# Mutating a minibinder against a pentapeptide repeat protein

The starting design is a 76-residue helical minibinder that sits against loops near the N-terminus of its target, a pentapeptide repeat-containing protein from Limnoraphis robusta (possibly a single domain of it).

Target sequence: MRANLIRADLRSADLRSADLSGADLIRADLRSANLRSADLSGAYLRSADLSGANLGGADLRSADLSGADLSDIRWDNDTKWSNVVGLEEAYNVPEELKQQSGI

Starting design: SEEDEIESKASAIAILASAGDNDKTKKQIKSIADELGSEFGFDAEEIYKFVLENKGLKSNELTIALLEKLKELKKQ

A model of the two together, with the target as the first chain:
Amino acid sequence: MRANLIRADLRSADLRSADLSGADLIRADLRSANLRSADLSGAYLRSADLSGANLGGADLRSADLSGADLSDIRWDNDTKWSNVVGLEEAYNVPEELKQQSGI
Amino acid sequence: SEEDEIESKASAIAILASAGDNDKTKKQIKSIADELGSEFGFDAEEIYKFVLENKGLKSNELTIALLEKLKELKKQ
């Protein structure tokens, strides 16, 4: 069963290592959330606000980021971006991530 | 909808309870429980106690249990 977190207010939440795989996070507010090493594989993050979030080591493989706000996110070499959907439709994508992703 | 918002808050509590057992997480759980009280009339202290009593459940199981508890509290 996928977690329903549509429009959830998770600002500054401590979500280190959380299992959010396949979660429905459409329009969720994740500003400044600590998502280090969280499993977001296959998560629906359409129009979610991730500004200032820490995605170091997070698993975002196959996540849908269409319309998400990626301002000032932190991430590292352990963050997994394979098969992310909609990164070209996300807002404020960091330049290094654009170069890494070929967009 | 009101039902979707309550479900989303219950899921947020369950995810936080499963992610860690630290003071920051406990404060966030309490804050969301307080929101359920102020916005929808639930007894926030009963929500918080219920979550602490059931924090051994996996997040999906805690979500279901919490939603059932909220239905009980609403019948009052």

The binder's first helix lies along target N4, L5, I6 and L20. The following loop and second helix meet target R11 through D14, and the fourth helix touches target M1. All structures and outcomes here are model predictions, and experiments might disagree. Each step mutates the incumbent, the best design so far, and is judged against it.

## K24R

Binder K24, in helix 2, hydrogen-bonds to the backbone of target S12 and rests against target D14. In your opinion, does K24R push predicted affinity up or down?

Neither, it seems, and the starting design remains the incumbent. Arginine keeps the positive charge and the backbone bond, which may be enough, although the packing on target D14 and M1 is lost.

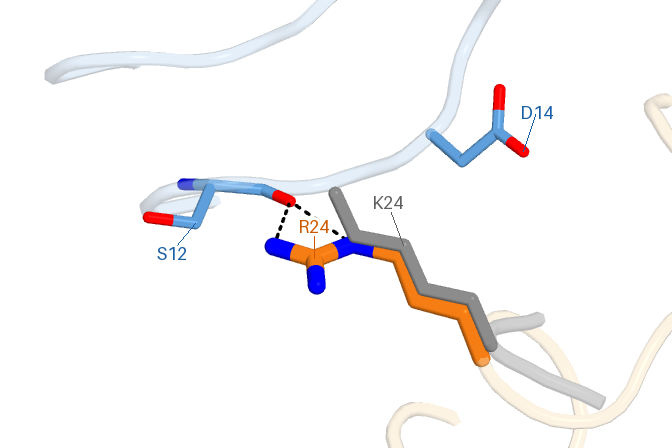
K24R beside target S12 and D14, with the old side chain gray, the new one orange and target residues blue. Throughout, dashed lines are the polar contacts of just the one model drawn; the discussion ignores those that don't recur across predictions.

## G20K/N22S

In the binder's loop, G20 has no lasting contact and N22 hydrogen-bonds to target D14. Going by predicted binding, should G20K/N22S be kept or tossed?

Kept: predicted binding improves, making this the incumbent. S22 retains the bond, while K20 lies against target R16 and pairs with it backbone to backbone. Binder S18 and T25 gain bonds to the target backbone, and binder E35 no longer sits near the like-charged target D9. The loop probably seats better, though the credit cannot be divided.

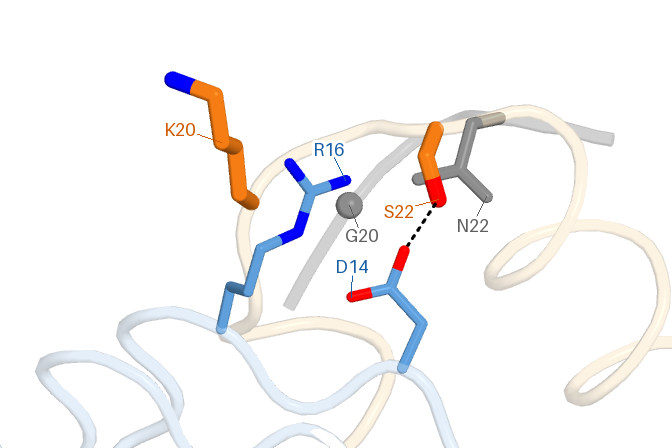
G20K/N22S with target D14 and R16.

## K24Y/S59Y

Binder K24 meets target S12 and D14, while S59, in helix 4, touches target D19 and hydrogen-bonds to its side chain and backbone. How would you characterise the computed effect of K24Y/S59Y?

Very unfavourable: predicted binding suffers badly, and the pair is dropped. No reliable pose emerges. Either ring may be too bulky, and a positive charge beside target D14 is gone.

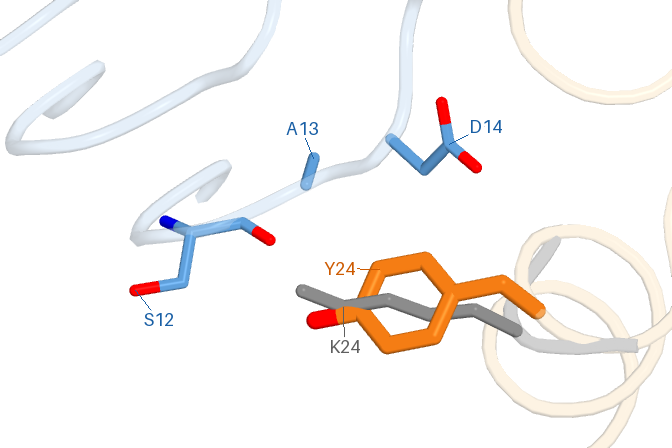
K24Y near target S12, A13 and D14, with the variant laid onto the earlier pose.

## I15R/Q28T

Binder I15, in helix 1, nestles against target L5, L15 and L20. Binder Q28, in helix 2, touches target A13 and bonds to the backbone of target D14. Would you expect I15R/Q28T to raise or lower affinity?

Predicted affinity falls steeply, so the incumbent stays. The binder's placement becomes uncertain. A charge among leucines is plausibly costly, and threonine may be too short to reach the backbone.

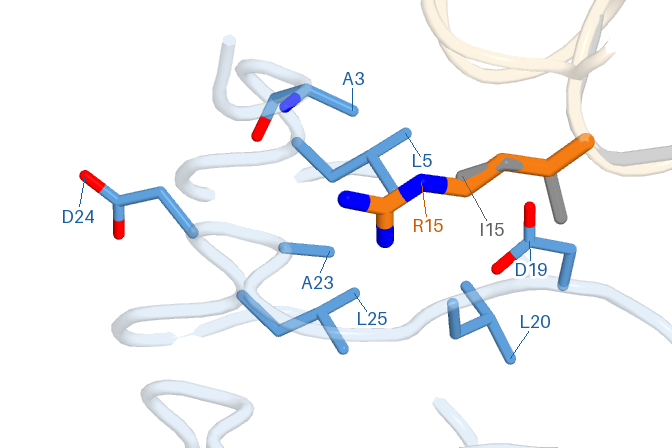
I15R near target L5, D19 and L20, with the variant laid onto the earlier pose.

## A19Y/K24Y

Binder A19, in the loop, sits against target L15 and A18, and binder K24 against target S12 and D14. Does the model favour keeping or tossing A19Y/K24Y?

Tossing: predicted binding is far worse, with no dependable pose. Both variants containing K24Y fare badly, which makes it a suspect, but a ring could equally crowd the alanine's place.

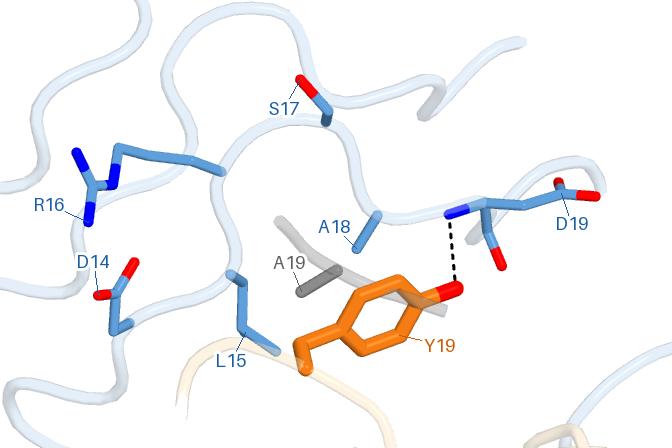
A19Y with target D14 through D19.

## S18L/K20Q

Binder S18, at the end of helix 1, bonds to the backbone of target D19, and binder K20 lies along target R16. What does S18L/K20Q do to modelled binding?

It weakens modelled binding and is set aside. Q20 still engages target R16 and also touches target D14, but L18 finds no stable partner, and binder S22 loses its bond to target D14. Leucine has no hydroxyl to offer, a possible cause that this pair does not isolate.

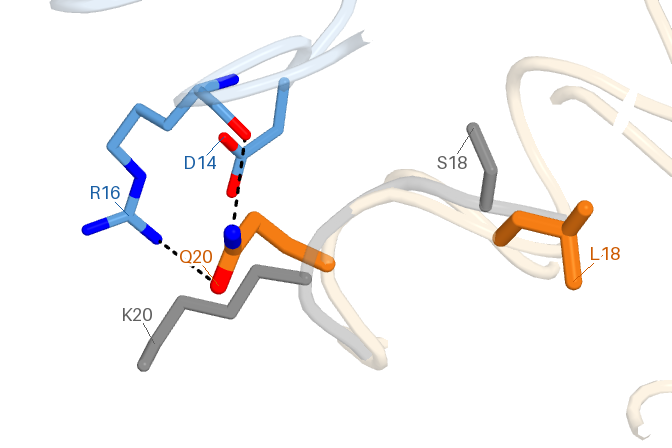
S18L/K20Q with target D14 and R16, the old binder laid onto the new pose.

## K20I

Binder K20 rests on target R16, and their backbones hydrogen-bond. Which way do you think K20I moves predicted affinity?

Up, and the variant becomes the incumbent. I20 preserves the backbone bond and extends its packing to target S17. Isoleucine likely covers the arginine's hydrocarbon stem without bringing a second positive charge alongside it.

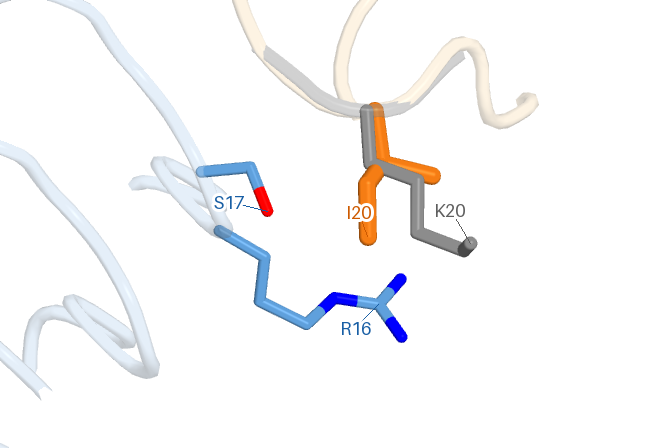
K20I with target R16 and S17.

## I20V/S22E

Binder I20 contacts target R16 and S17, and binder S22 bonds to target D14. On predicted binding, is I20V/S22E one to keep or toss?

Toss, as predicted binding worsens greatly. V20 still touches target R16, but the backbone bond is gone. E22 holds no partner, and binder D21 now lies near target D14, acid beside acid. Repulsion may displace the loop, though the smaller valine could contribute.

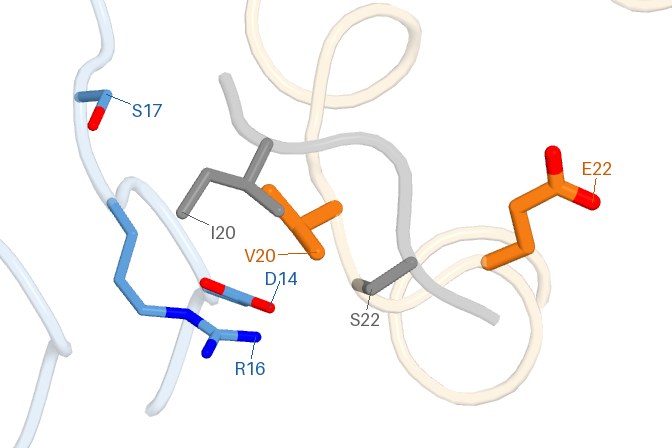
I20V/S22E with target D14, R16 and S17.

## I15V

Binder I15 touches target L5, L15 and L20. How would you describe the effect of I15V on computed binding?

Neutral: computed binding is essentially unaltered, and the incumbent keeps I15. Valine retains only the contact with target L20, so a smaller nonpolar side chain apparently suffices.

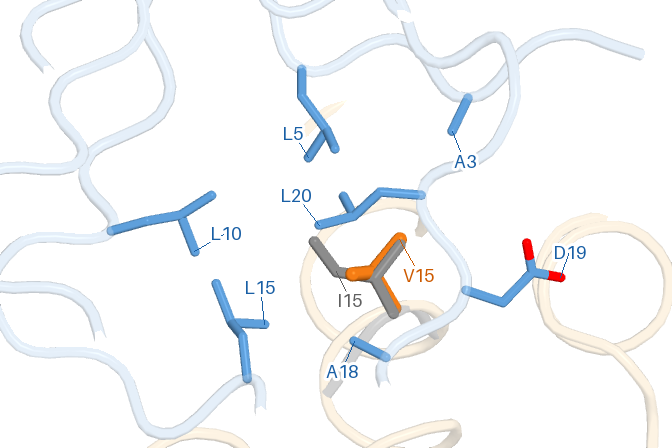
I15V among target residues including L5, L15 and L20.

## I15V/S59V

Binder I15 faces those same leucines, and binder S59 hydrogen-bonds to target D19. Do you expect affinity to rise or fall with I15V/S59V?

It is predicted to rise, and both mutations join the incumbent. V15 touches target L20, and V59 rests on target D19 without hydrogen bonds. Binder N60 now bonds to and lies against target M1, and binder E7 bonds to target N4. Since I15V alone is neutral, the gain points to S59V, at least alongside V15, perhaps through better seating of helix 4.

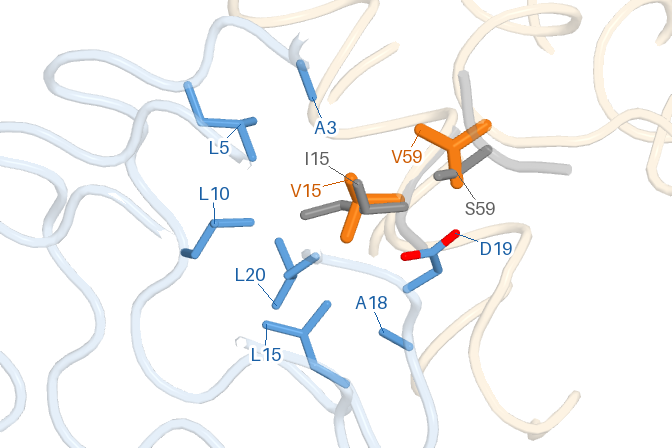
I15V/S59V with target residues including L5, L15, D19 and L20.

## S11K/I20D

Binder S11, in helix 1, bonds to the backbone of target N4 and touches target L5. Binder I20 covers target R16 and S17. Would predicted binding have you keep or toss S11K/I20D?

Toss: predicted binding is much poorer, and no pose can be trusted. Lysine may not fit so near the target backbone. Aspartate might in principle pair with target R16, but it sacrifices nonpolar surface.

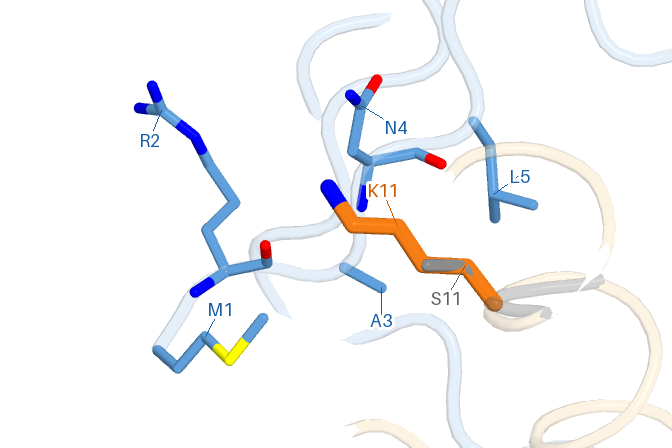
S11K near target M1 through L5, with the variant laid onto the earlier pose.

## I20P/Q28E

Binder I20 pairs with the backbone of target R16. Binder Q28 touches target A13 and bonds to the backbones of target S12 and D14. What is the modelled effect of I20P/Q28E?

Strongly unfavourable, so the incumbent stands. The model cannot place the binder with confidence. Proline lacks a backbone NH, and glutamate swaps a hydrogen-bond donor for a negative charge near target D14. Either could be responsible.

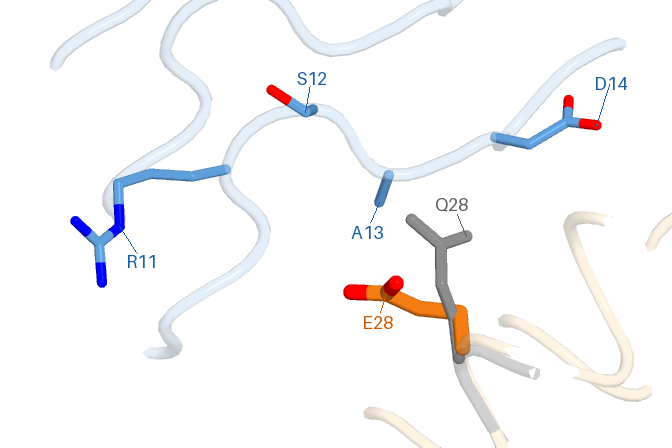
Q28E with target R11 through D14.

## A12D/I20V

Binder A12, in helix 1, only grazes target L5 and L10, while binder I20 meets target R16 and S17. What is your guess for predicted affinity after A12D/I20V, up or down?

Sharply down, and neither is adopted. V20 keeps its hold on target R16 but not S17. D12 brushes target L5, A8, D9 and L10, and binder E7 and S11 lose their bonds to target N4. An acid near leucines and another acid may shift the helix, although I20V is not cleared.

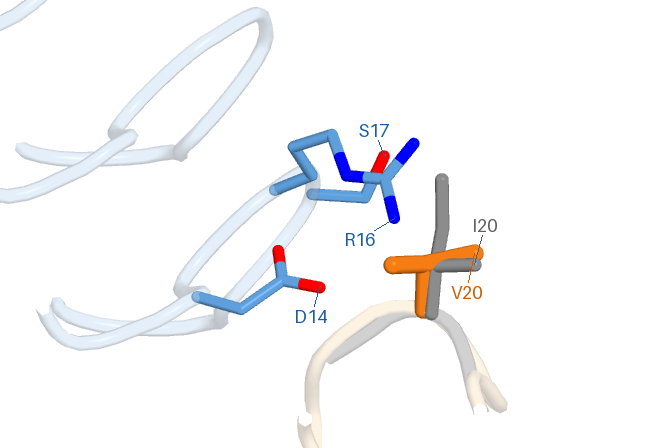
I20V with target D14, R16 and S17.

## I20K

Binder I20 lies over target R16 and S17. Judged on computed binding, is I20K kept or tossed?

Tossed, because computed binding worsens. Lysine keeps the backbone bond but loses target S17 and puts its charge near target R16. This mirrors K20I and supports the same explanation.

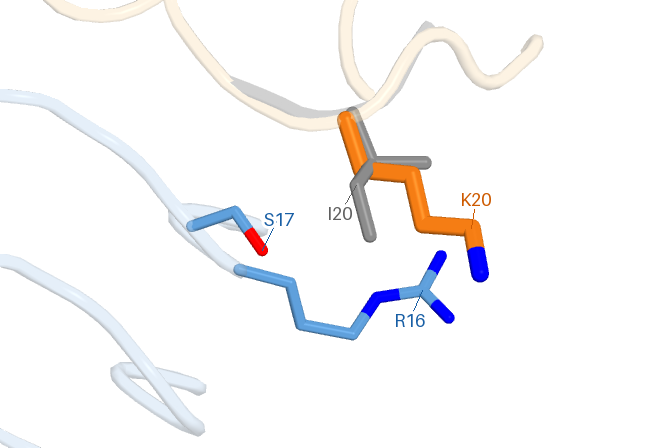
I20K with target R16 and S17.

## Q28N

Binder Q28 touches target A13 and bonds to the backbones of target S12 and D14. How would you characterise Q28N's effect on predicted binding?

Favourable: predicted binding improves, giving a new incumbent. The shorter amide still touches target A13 and bonds to target D14, but the bond to target S12 goes, as do the binder's bond from E7 to target N4 and its contact with target S17. The contacts do not explain the gain.

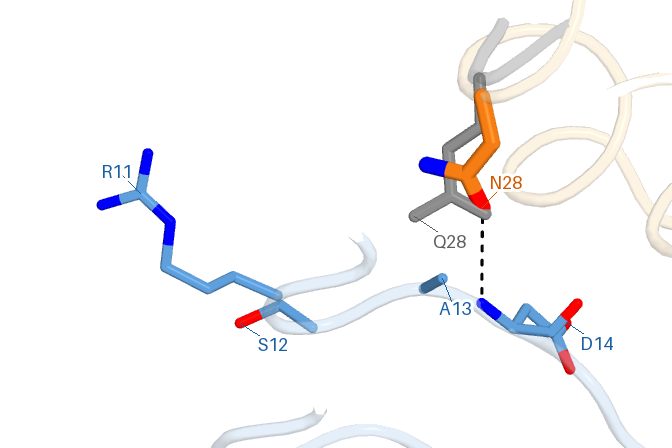
Q28N with target R11 through D14.

## S11D/K24R

Binder S11 engages target N4 and L5, and binder K24 engages target S12 and D14. Should S11D/K24R send modelled affinity up or down?

Far down, with no credible pose, and the incumbent stays. K24R alone is neutral in the starting design, so suspicion falls on S11D, whose carboxylate cannot donate a hydrogen bond as serine's hydroxyl can.

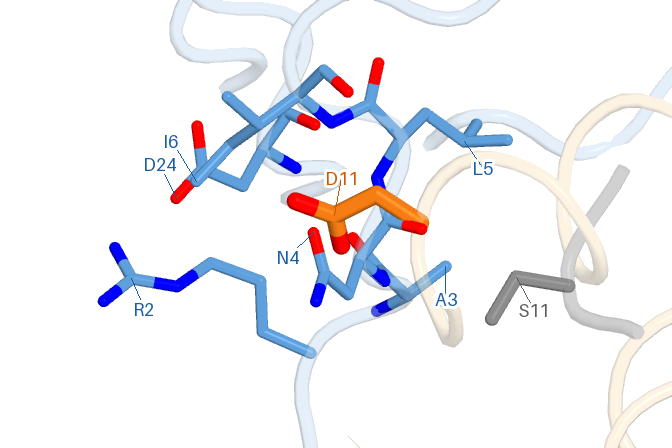
S11D near target R2 through I6, with the variant laid onto the earlier pose.

## The resulting design

The best design carries I15V/G20I/N22S/Q28N/S59V. Its interface is modelled with confidence, and it is predicted to bind far better than the start.

Final sequence: SEEDEIESKASAIAVLASAIDSDKTKKNIKSIADELGSEFGFDAEEIYKFVLENKGLKVNELTIALLEKLKELKKQ

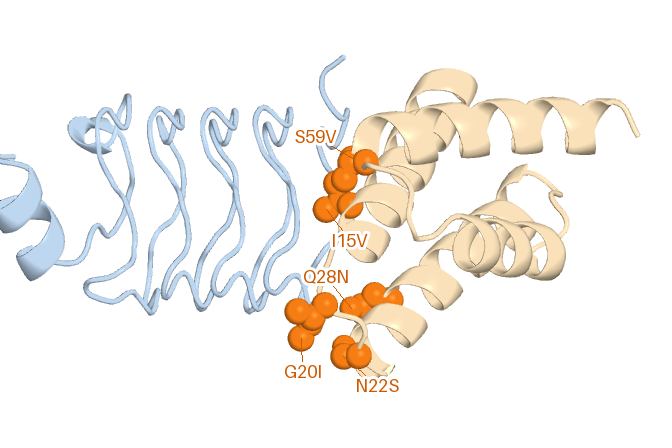
The final complex, with the target pale blue, the binder pale orange and the mutated side chains as orange spheres.

## What this target wants

The predictions favor a binder that hydrogen-bonds to the target's exposed loop backbone. Binder S11, S18, K24, T25, N28 and N60 do this at target N4, D19, S12, D14 and M1, while binder S22 bonds to target D14 itself. Most are small, polar side chains, and at binder position 28 asparagine beats glutamine.

Nonpolar contacts complete the fit. Valine or isoleucine serves at binder position 15 against target L20, with binder L16 and A19 on target L15. Binder position 20 prefers isoleucine to lysine beside target R16, and position 59 favors valine over serine.

The changes to avoid appear to be new charges at binder positions 11, 12, 15, 20, 22 and 28, tyrosine at 19, 24 or 59, leucine at 18 and proline at 20. Apart from lysine at 20, these occur only in pairs, so each warning is tentative.